Designing a nanobody against a DNA-binding protein

The target is a DNA-binding protein, or possibly one domain of it: MEIPEFSEIKQELSELKTMIAADKSSKDFDDLFPSLWYNDEECWKKKGGMAFSTYRSNRYYQCKGGIPDAKVGGRKVWSRDSVMEWVKLSDSELPEYHKKYKTGAKQR

The starting nanobody, numbered sequentially rather than by an antibody scheme: QVQLQESGGGLVQAGGSLRLSCAVSGISVSTNNMYWYRQAPGKQRELVAIIYSSGSKLYADSAKGRFTISRDNTKNTVYLQMDNLKPEDTAVYYCNAVYDEDAYWGQGTQVTVSS

Predicted starting complex, target first:
């Protein structure tokens, strides 16, 4: 009768730790965005970094280049998923982001 | 009048730690979102971390697992604990707040990480 090597047990433990950390990280991040929909002011506050007037006038820094996911009562709104992806982006990641979504927004 | 003042920067060897502080006046850190940004020479500004008014925290990928944002509501101060520092963390670090539709920045504190 052969007994599994300790390396197999260590691999299983490592995989379990990875699963637990990923699950916790995903839940913590989701908790930051409790609403399903965010308006332009809420998007702006999620990221900060500029005055709201600057944010509104510069599509390059706006979630999805200012293209809303929907409108509610005539007001532009962005989905939680759109805001979650966008908020973590550094400025250097914005060119690829705008290409990915074909926003047409350009740095001014 | 909202004012932010960073401190705690300096020279540190790779693998080392620093704690940055941002003293805040004019608004409460307990009821407003607070942000840390950084900018290296010749590079664009980069988000580092956010502490929301709820106390929830968000980290850029470059900071996750190494940096911790926190606040002390009694001192009206925000902190950035930076561990396992790397040369690519070298930058001027800025505390930021947005309030009443305006943005406020400190003057920045230099962090330099040598190998």

All structures and binding effects described here are predicted by computation, not measured at the bench.

1. The first template, the design to be beaten, is the starting nanobody. With Tyr35→Gly in CDR1, the modelled interface deteriorates. The tyrosine hydrogen-bonds to the backbone of target Lys45 and lies against Lys47 and Gly48, whereas glycine makes no lasting contact. A new bond from binder Tyr37 to the target's Gly49 backbone apparently cannot compensate.

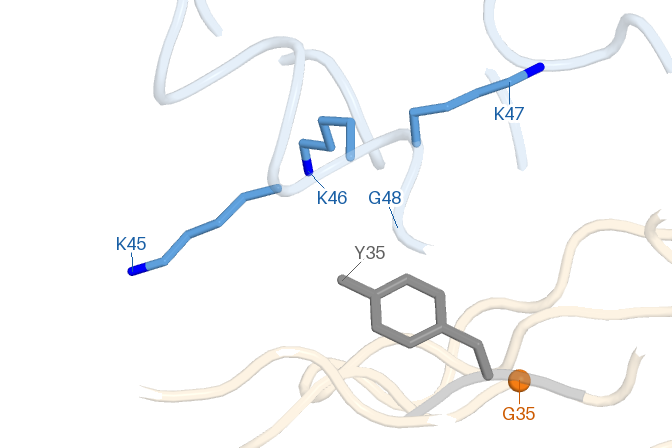
Tyr35→Gly beside target Lys45 to Gly48, with the old side chain gray, the new residue orange and the target blue. These views use one predicted model apiece and draw its polar contacts as dashes; some don't hold up in repeat predictions, and the text doesn't count them.

2. This mutant combines Asn33→Glu in CDR1 with Tyr52→Met and Leu58→Phe in CDR2, and is far inferior by the score. In the template, Asn33 and Tyr52 hydrogen-bond to the target backbone at Lys45 and Lys46 respectively, and Leu58 covers a largely hydrophobic patch. The mutant cannot be placed reliably on the target, and no single replacement can be blamed.

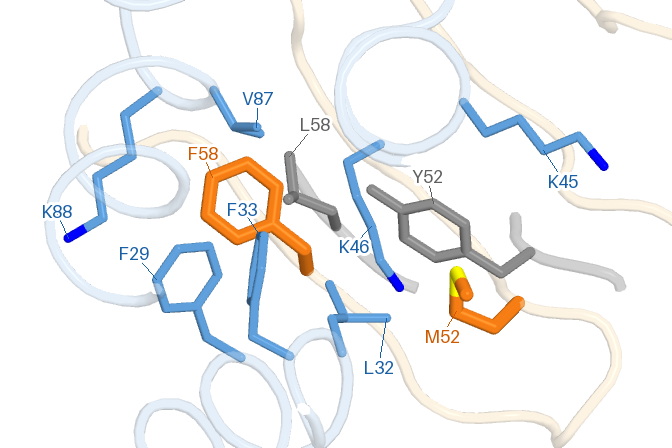
Leu58→Phe and Tyr52→Met near target Phe29, Leu32, Phe33 and Lys46.

3. With Tyr35→Leu, the modelled interface deteriorates sharply. Leucine reaches only target Gly48 and cannot bond to the Lys45 backbone. Other contacts go too, including the bond from binder Tyr37 to target Lys47. Since glycine costs less, a branched aliphatic side chain may disturb its neighbours as well as failing to replace the ring.

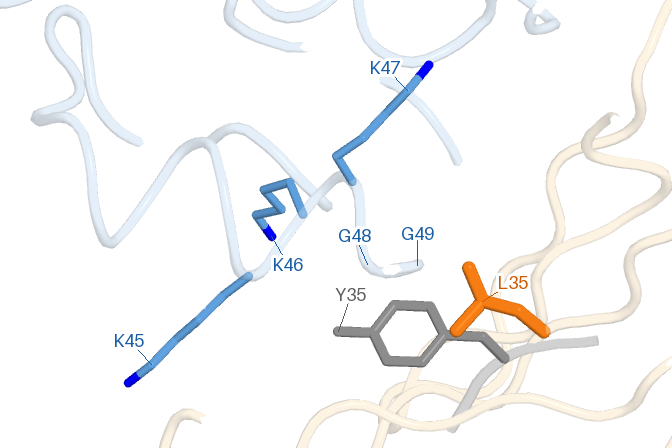
Tyr35→Leu beside target Lys45 to Gly49.

4. Leu58→Ala in CDR2 gives a mutant far inferior by the score. Leucine touches target Phe29, Leu32, Phe33, Val87 and Lys88, while alanine retains only Phe29. A methyl group is probably too small to shield this greasy surface from water.

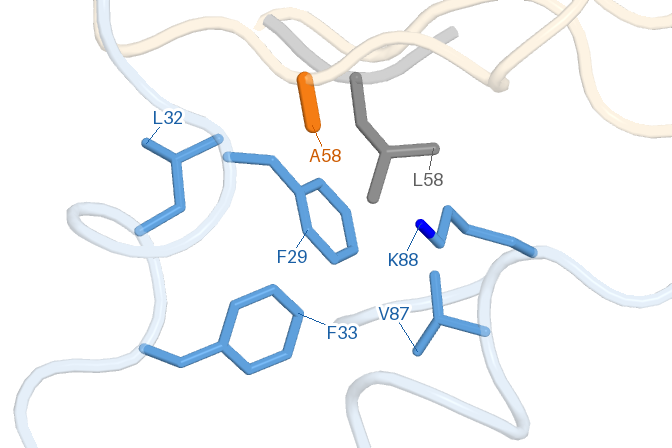
Leu58→Ala among target Phe29, Leu32, Phe33, Val87 and Lys88.

5. With Val98→Ile in CDR3, the modelled interface improves. Isoleucine keeps valine's contacts with target Trp44 and Gly48 and adds Lys45, suggesting that the extra carbon fills spare room. Elsewhere, binder Arg45 gains a backbone-to-backbone hydrogen bond with target Asp91, and binder Asp61 a salt bridge with target Lys88. This mutant becomes the template.

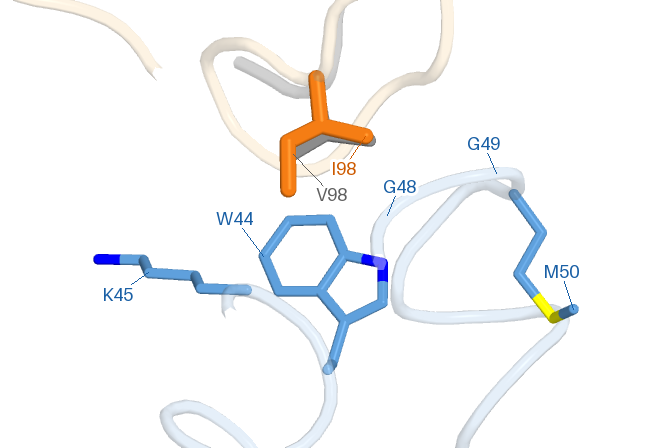
Val98→Ile near target Trp44, Lys45 and Gly48.

6. The CDR2 replacement Ser56→Phe is far inferior by the score. Serine rests against target Leu32, and phenylalanine also reaches Asp28 and Asp31. A nonpolar ring is probably a poor neighbour for these carboxylates, which prefer water. The newly acquired links to target Asp91 and Lys88 also disappear.

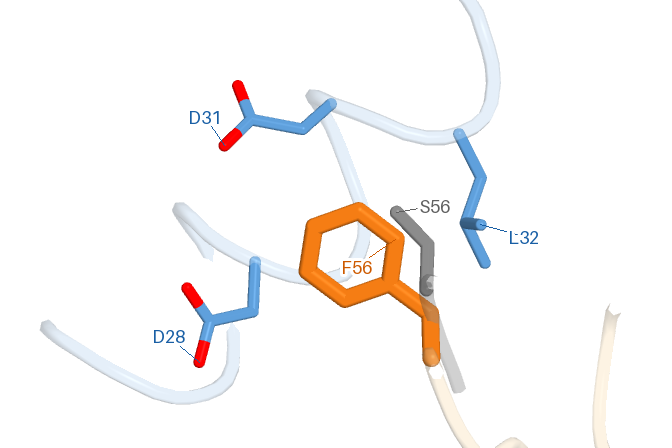
Ser56→Phe beside target Asp28, Asp31 and Leu32.

7. Asn96→Gln lengthens a CDR3 side chain, and the modelled interface deteriorates. Both amides bond to the backbone of target Gly49, and glutamine adds packing there. However, binder Gln44, Arg45 and Leu58 lose contacts with target Ser92, Asp91 and Lys88 respectively. The longer side chain may nudge the proteins apart.

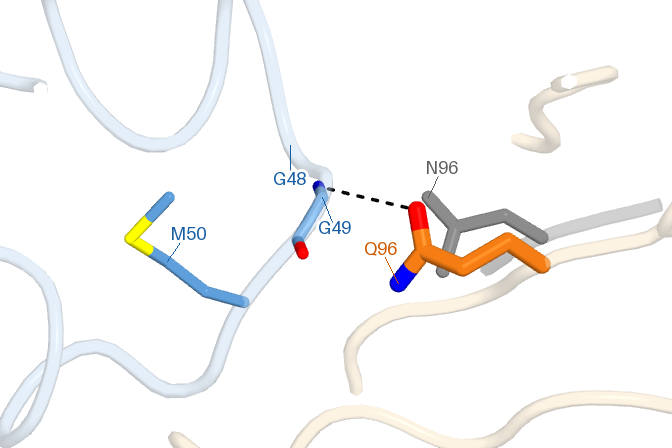
Asn96→Gln near target Gly48, Gly49 and Met50.

8. The Tyr35→Ile mutant is far inferior by the score. Like leucine, isoleucine keeps only the contact with target Gly48, and binder Tyr37 again loses its bond to the target's Lys47 backbone. Binder Asp61 also comes close to the like-charged target Glu93. Hydrophobicity alone does not seem to satisfy position 35.

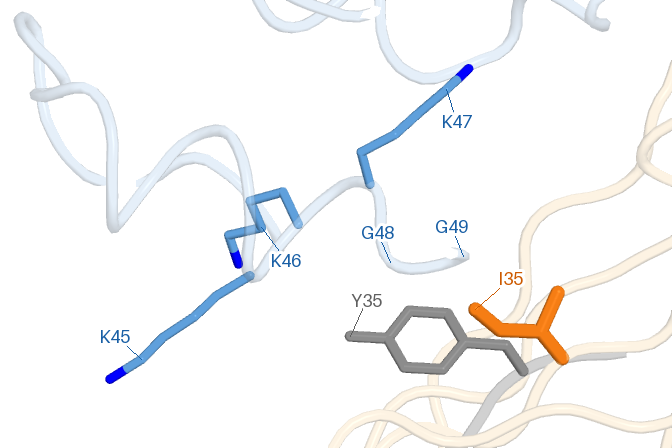
Tyr35→Ile beside target Lys45 to Gly49.

9. When Leu58→Val in CDR2 accompanies Glu101→Gln and Ala103→Ser in CDR3, the modelled interface deteriorates. Glutamine exchanges a repulsion from target Glu41 for a hydrogen bond, and serine preserves the contact with target Met50. Valine, though, touches only Phe29 of the target's hydrophobic patch, and the salt bridge to Lys88 is lost. These losses plausibly outweigh the gain, but the effects are not separated.

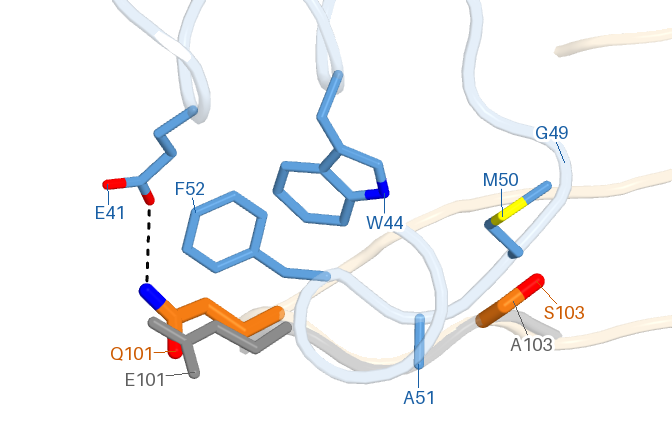
Glu101→Gln and Ala103→Ser near target Glu41, Trp44, Met50 and Phe52.

10. Asn33→Val in CDR1, together with Tyr52→Arg and Lys57→Phe in CDR2, is far inferior by the score. The replacements remove the side chains that bond to the target backbone at Lys45 and Lys46, plus a lysine that only grazes target Leu32. No dependable binding arrangement emerges, so the new contacts cannot be read.

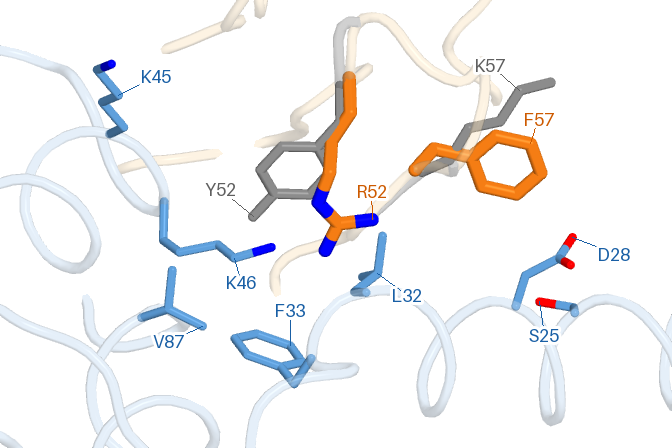
Tyr52→Arg and Lys57→Phe, laid onto the template's pose, near target Asp28, Leu32, Phe33 and Lys46.

11. With Tyr52→Trp in CDR2, the modelled interface deteriorates greatly. Tryptophan still touches target Leu32 and bonds to the Lys46 backbone, but trades packing against Lys46 for Phe33. More distant links to target Lys88, Ser90 and Asp91 are lost, so the larger ring may alter how the whole nanobody sits.

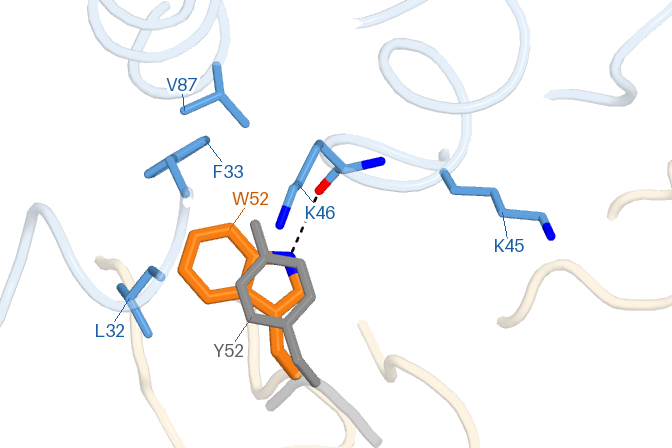
Tyr52→Trp beside target Leu32, Phe33 and Lys46.

12. Ala103→Tyr in CDR3 is far inferior by the score. Alanine sits against target Met50, whereas the mutant's placement is too uncertain to assign contacts. A likely explanation is that this spot has no room for a ring.

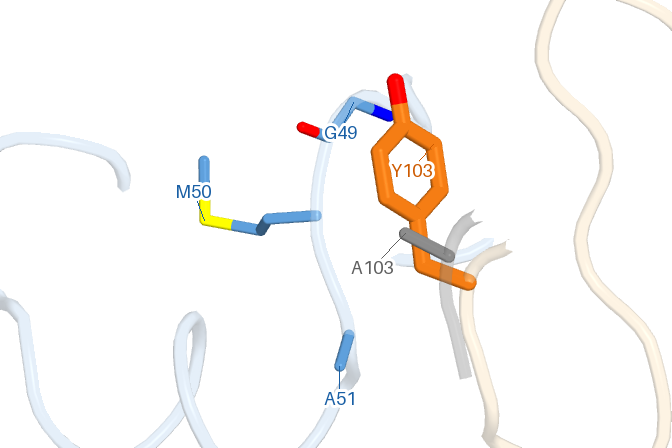
Ala103→Tyr near target Gly49, Met50 and Ala51.

13. After Ile50→Arg in CDR2, the modelled interface deteriorates severely. Isoleucine hardly reaches the target, while arginine packs against target Lys47 and Val87 and bonds to both backbones. It also brings a positive charge close to Lys47, and binder Tyr37, Arg45 and Glu46 lose contacts. Repulsion and disruption probably cost more than the new bonds return.

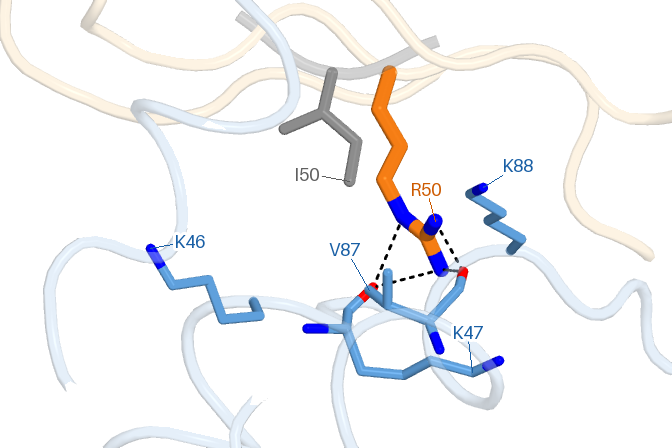
Ile50→Arg among target Lys46, Lys47, Val87 and Lys88.

14. Leu58→Ile swaps one isomer for another and is inferior by the score. Isoleucine holds on to target Leu32, Phe33 and Lys88 but loses Phe29 and Val87, and binder Asp61 approaches the acidic target Glu93. With size unchanged, the position of the branch appears to matter.

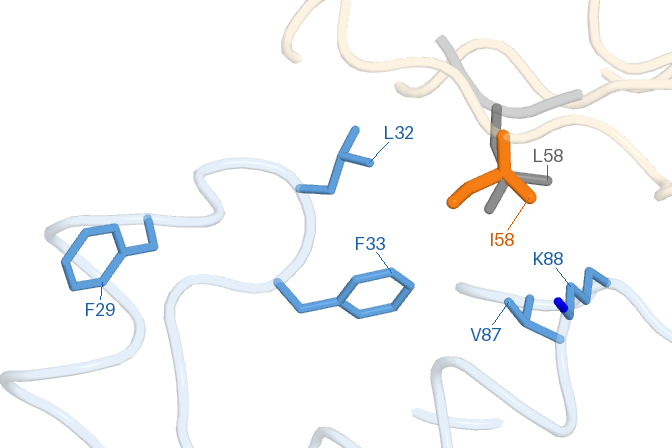
Leu58→Ile among target Phe29, Leu32, Phe33, Val87 and Lys88.

15. The CDR3 replacement Glu101→His is superior by the score. Glutamate places a negative charge near target Glu41. Histidine instead hydrogen-bonds to Glu41 and packs against it and Trp44, while preserving the packing and backbone bond with target Phe52. Turning repulsion into attraction probably explains the gain, and this mutant becomes the template.

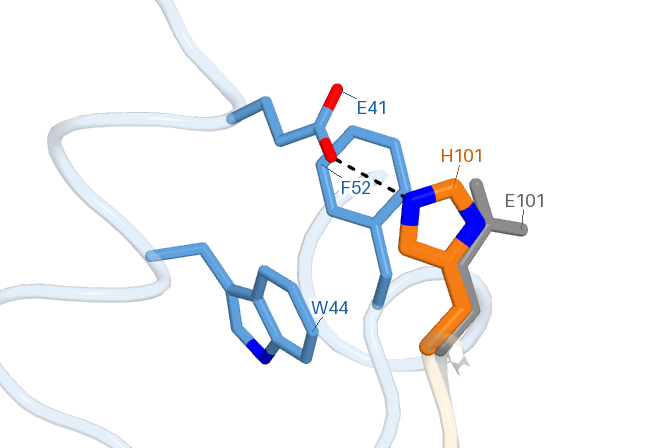
Glu101→His beside target Glu41, Trp44 and Phe52.

16. With Tyr35→Trp in CDR1 and Ile50→Phe and Tyr59→Arg in CDR2, the modelled interface improves. Tryptophan lies across target Lys45, Lys47 and Gly48 and bonds to the backbone of Lys47 instead of Lys45, while binder Tyr37 gives up its own bond there. Binder positions 50 and 59, previously making little or no contact, now both meet target Phe29. Broader packing may be responsible, although no replacement can be credited alone. All three enter the template.

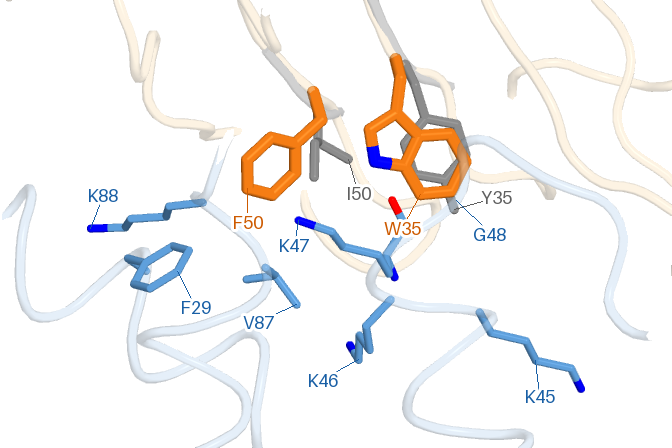
Tyr35→Trp and Ile50→Phe near target Phe29, Lys45, Lys47 and Gly48.

17. Tyr52→Phe removes only a hydroxyl group, and the mutant is far inferior by the score. The ring still touches target Leu32 and Lys46, but the hydrogen bond to the Lys46 backbone and the contact with Phe33 vanish. Binder Arg59 also leaves target Phe29. The hydroxyl seems to anchor this part of CDR2, though the tryptophan mutant suggests that the bond must come with the appropriate shape.

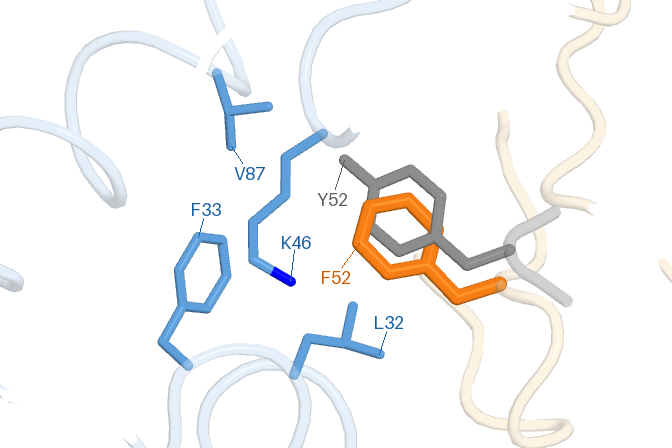
Tyr52→Phe beside target Leu32, Phe33, Lys46 and Val87.

18. Gly55→Tyr in CDR2 joins Asp102→Leu and Ala103→Gly in CDR3, and the modelled interface deteriorates sharply. Tyrosine finds no stable partner, leucine merely brushes target Trp44 and Ala51 as aspartate does, and glycine loosens the contact with target Met50. The nanobody shifts, and its Gln44 and Arg45 lose their hold on target Asp91. The contacts do not reveal which replacement causes the shift.

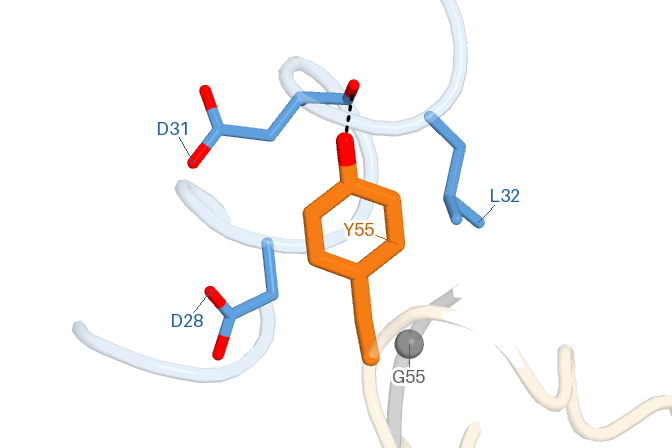
Gly55→Tyr near target Asp28, Asp31 and Leu32.

The best design is mutant 16, which carries Tyr35→Trp, Ile50→Phe, Tyr59→Arg, Val98→Ile and Glu101→His. It is far superior to the starting nanobody by the score, and its interface is predicted with confidence.

Final sequence: QVQLQESGGGLVQAGGSLRLSCAVSGISVSTNNMWWYRQAPGKQRELVAFIYSSGSKLRADSAKGRFTISRDNTKNTVYLQMDNLKPEDTAVYYCNAIYDHDAYWGQGTQVTVSS

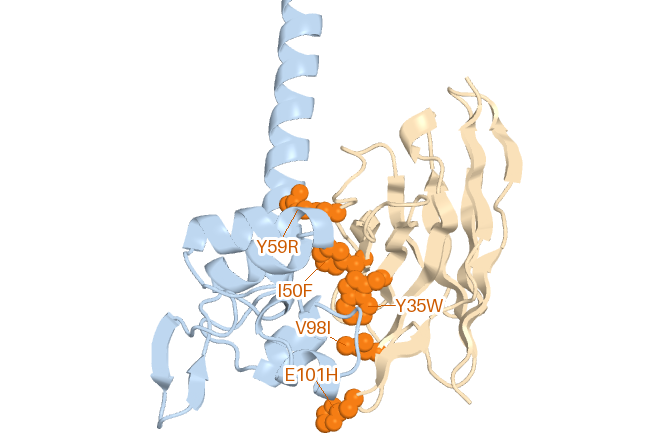
The final complex, with the target pale blue, the binder pale orange and the side chains that differ from the start as orange spheres.

The predictions favor a binder that grips the target backbone from Lys45 to Gly49, using hydrogen bonds from binder Asn33, Trp35, Arg45, Tyr52 and Asn96. Position 35 does best with an aromatic hydrogen-bond donor, position 52 with tyrosine specifically, and position 96 with the shorter amide. In CDR3, the preferences are isoleucine at 98 against target Trp44, histidine at 101 facing target Glu41, and a small alanine at 103 against target Met50.

Around the target's Phe29, Leu32 and Phe33, leucine is the best residue tried at binder position 58, although it is no longer among the main contacts in the final design. There, binder Phe50 and Arg59 meet target Phe29, an arrangement supported only in combination with Trp35. The predictions disfavor glycine or aliphatic residues at binder position 35, bulky rings at 56 and 103, and like charges beside target Glu41 or Lys47. They also warn against local contacts gained at the expense of the framework's hold around target Asp91.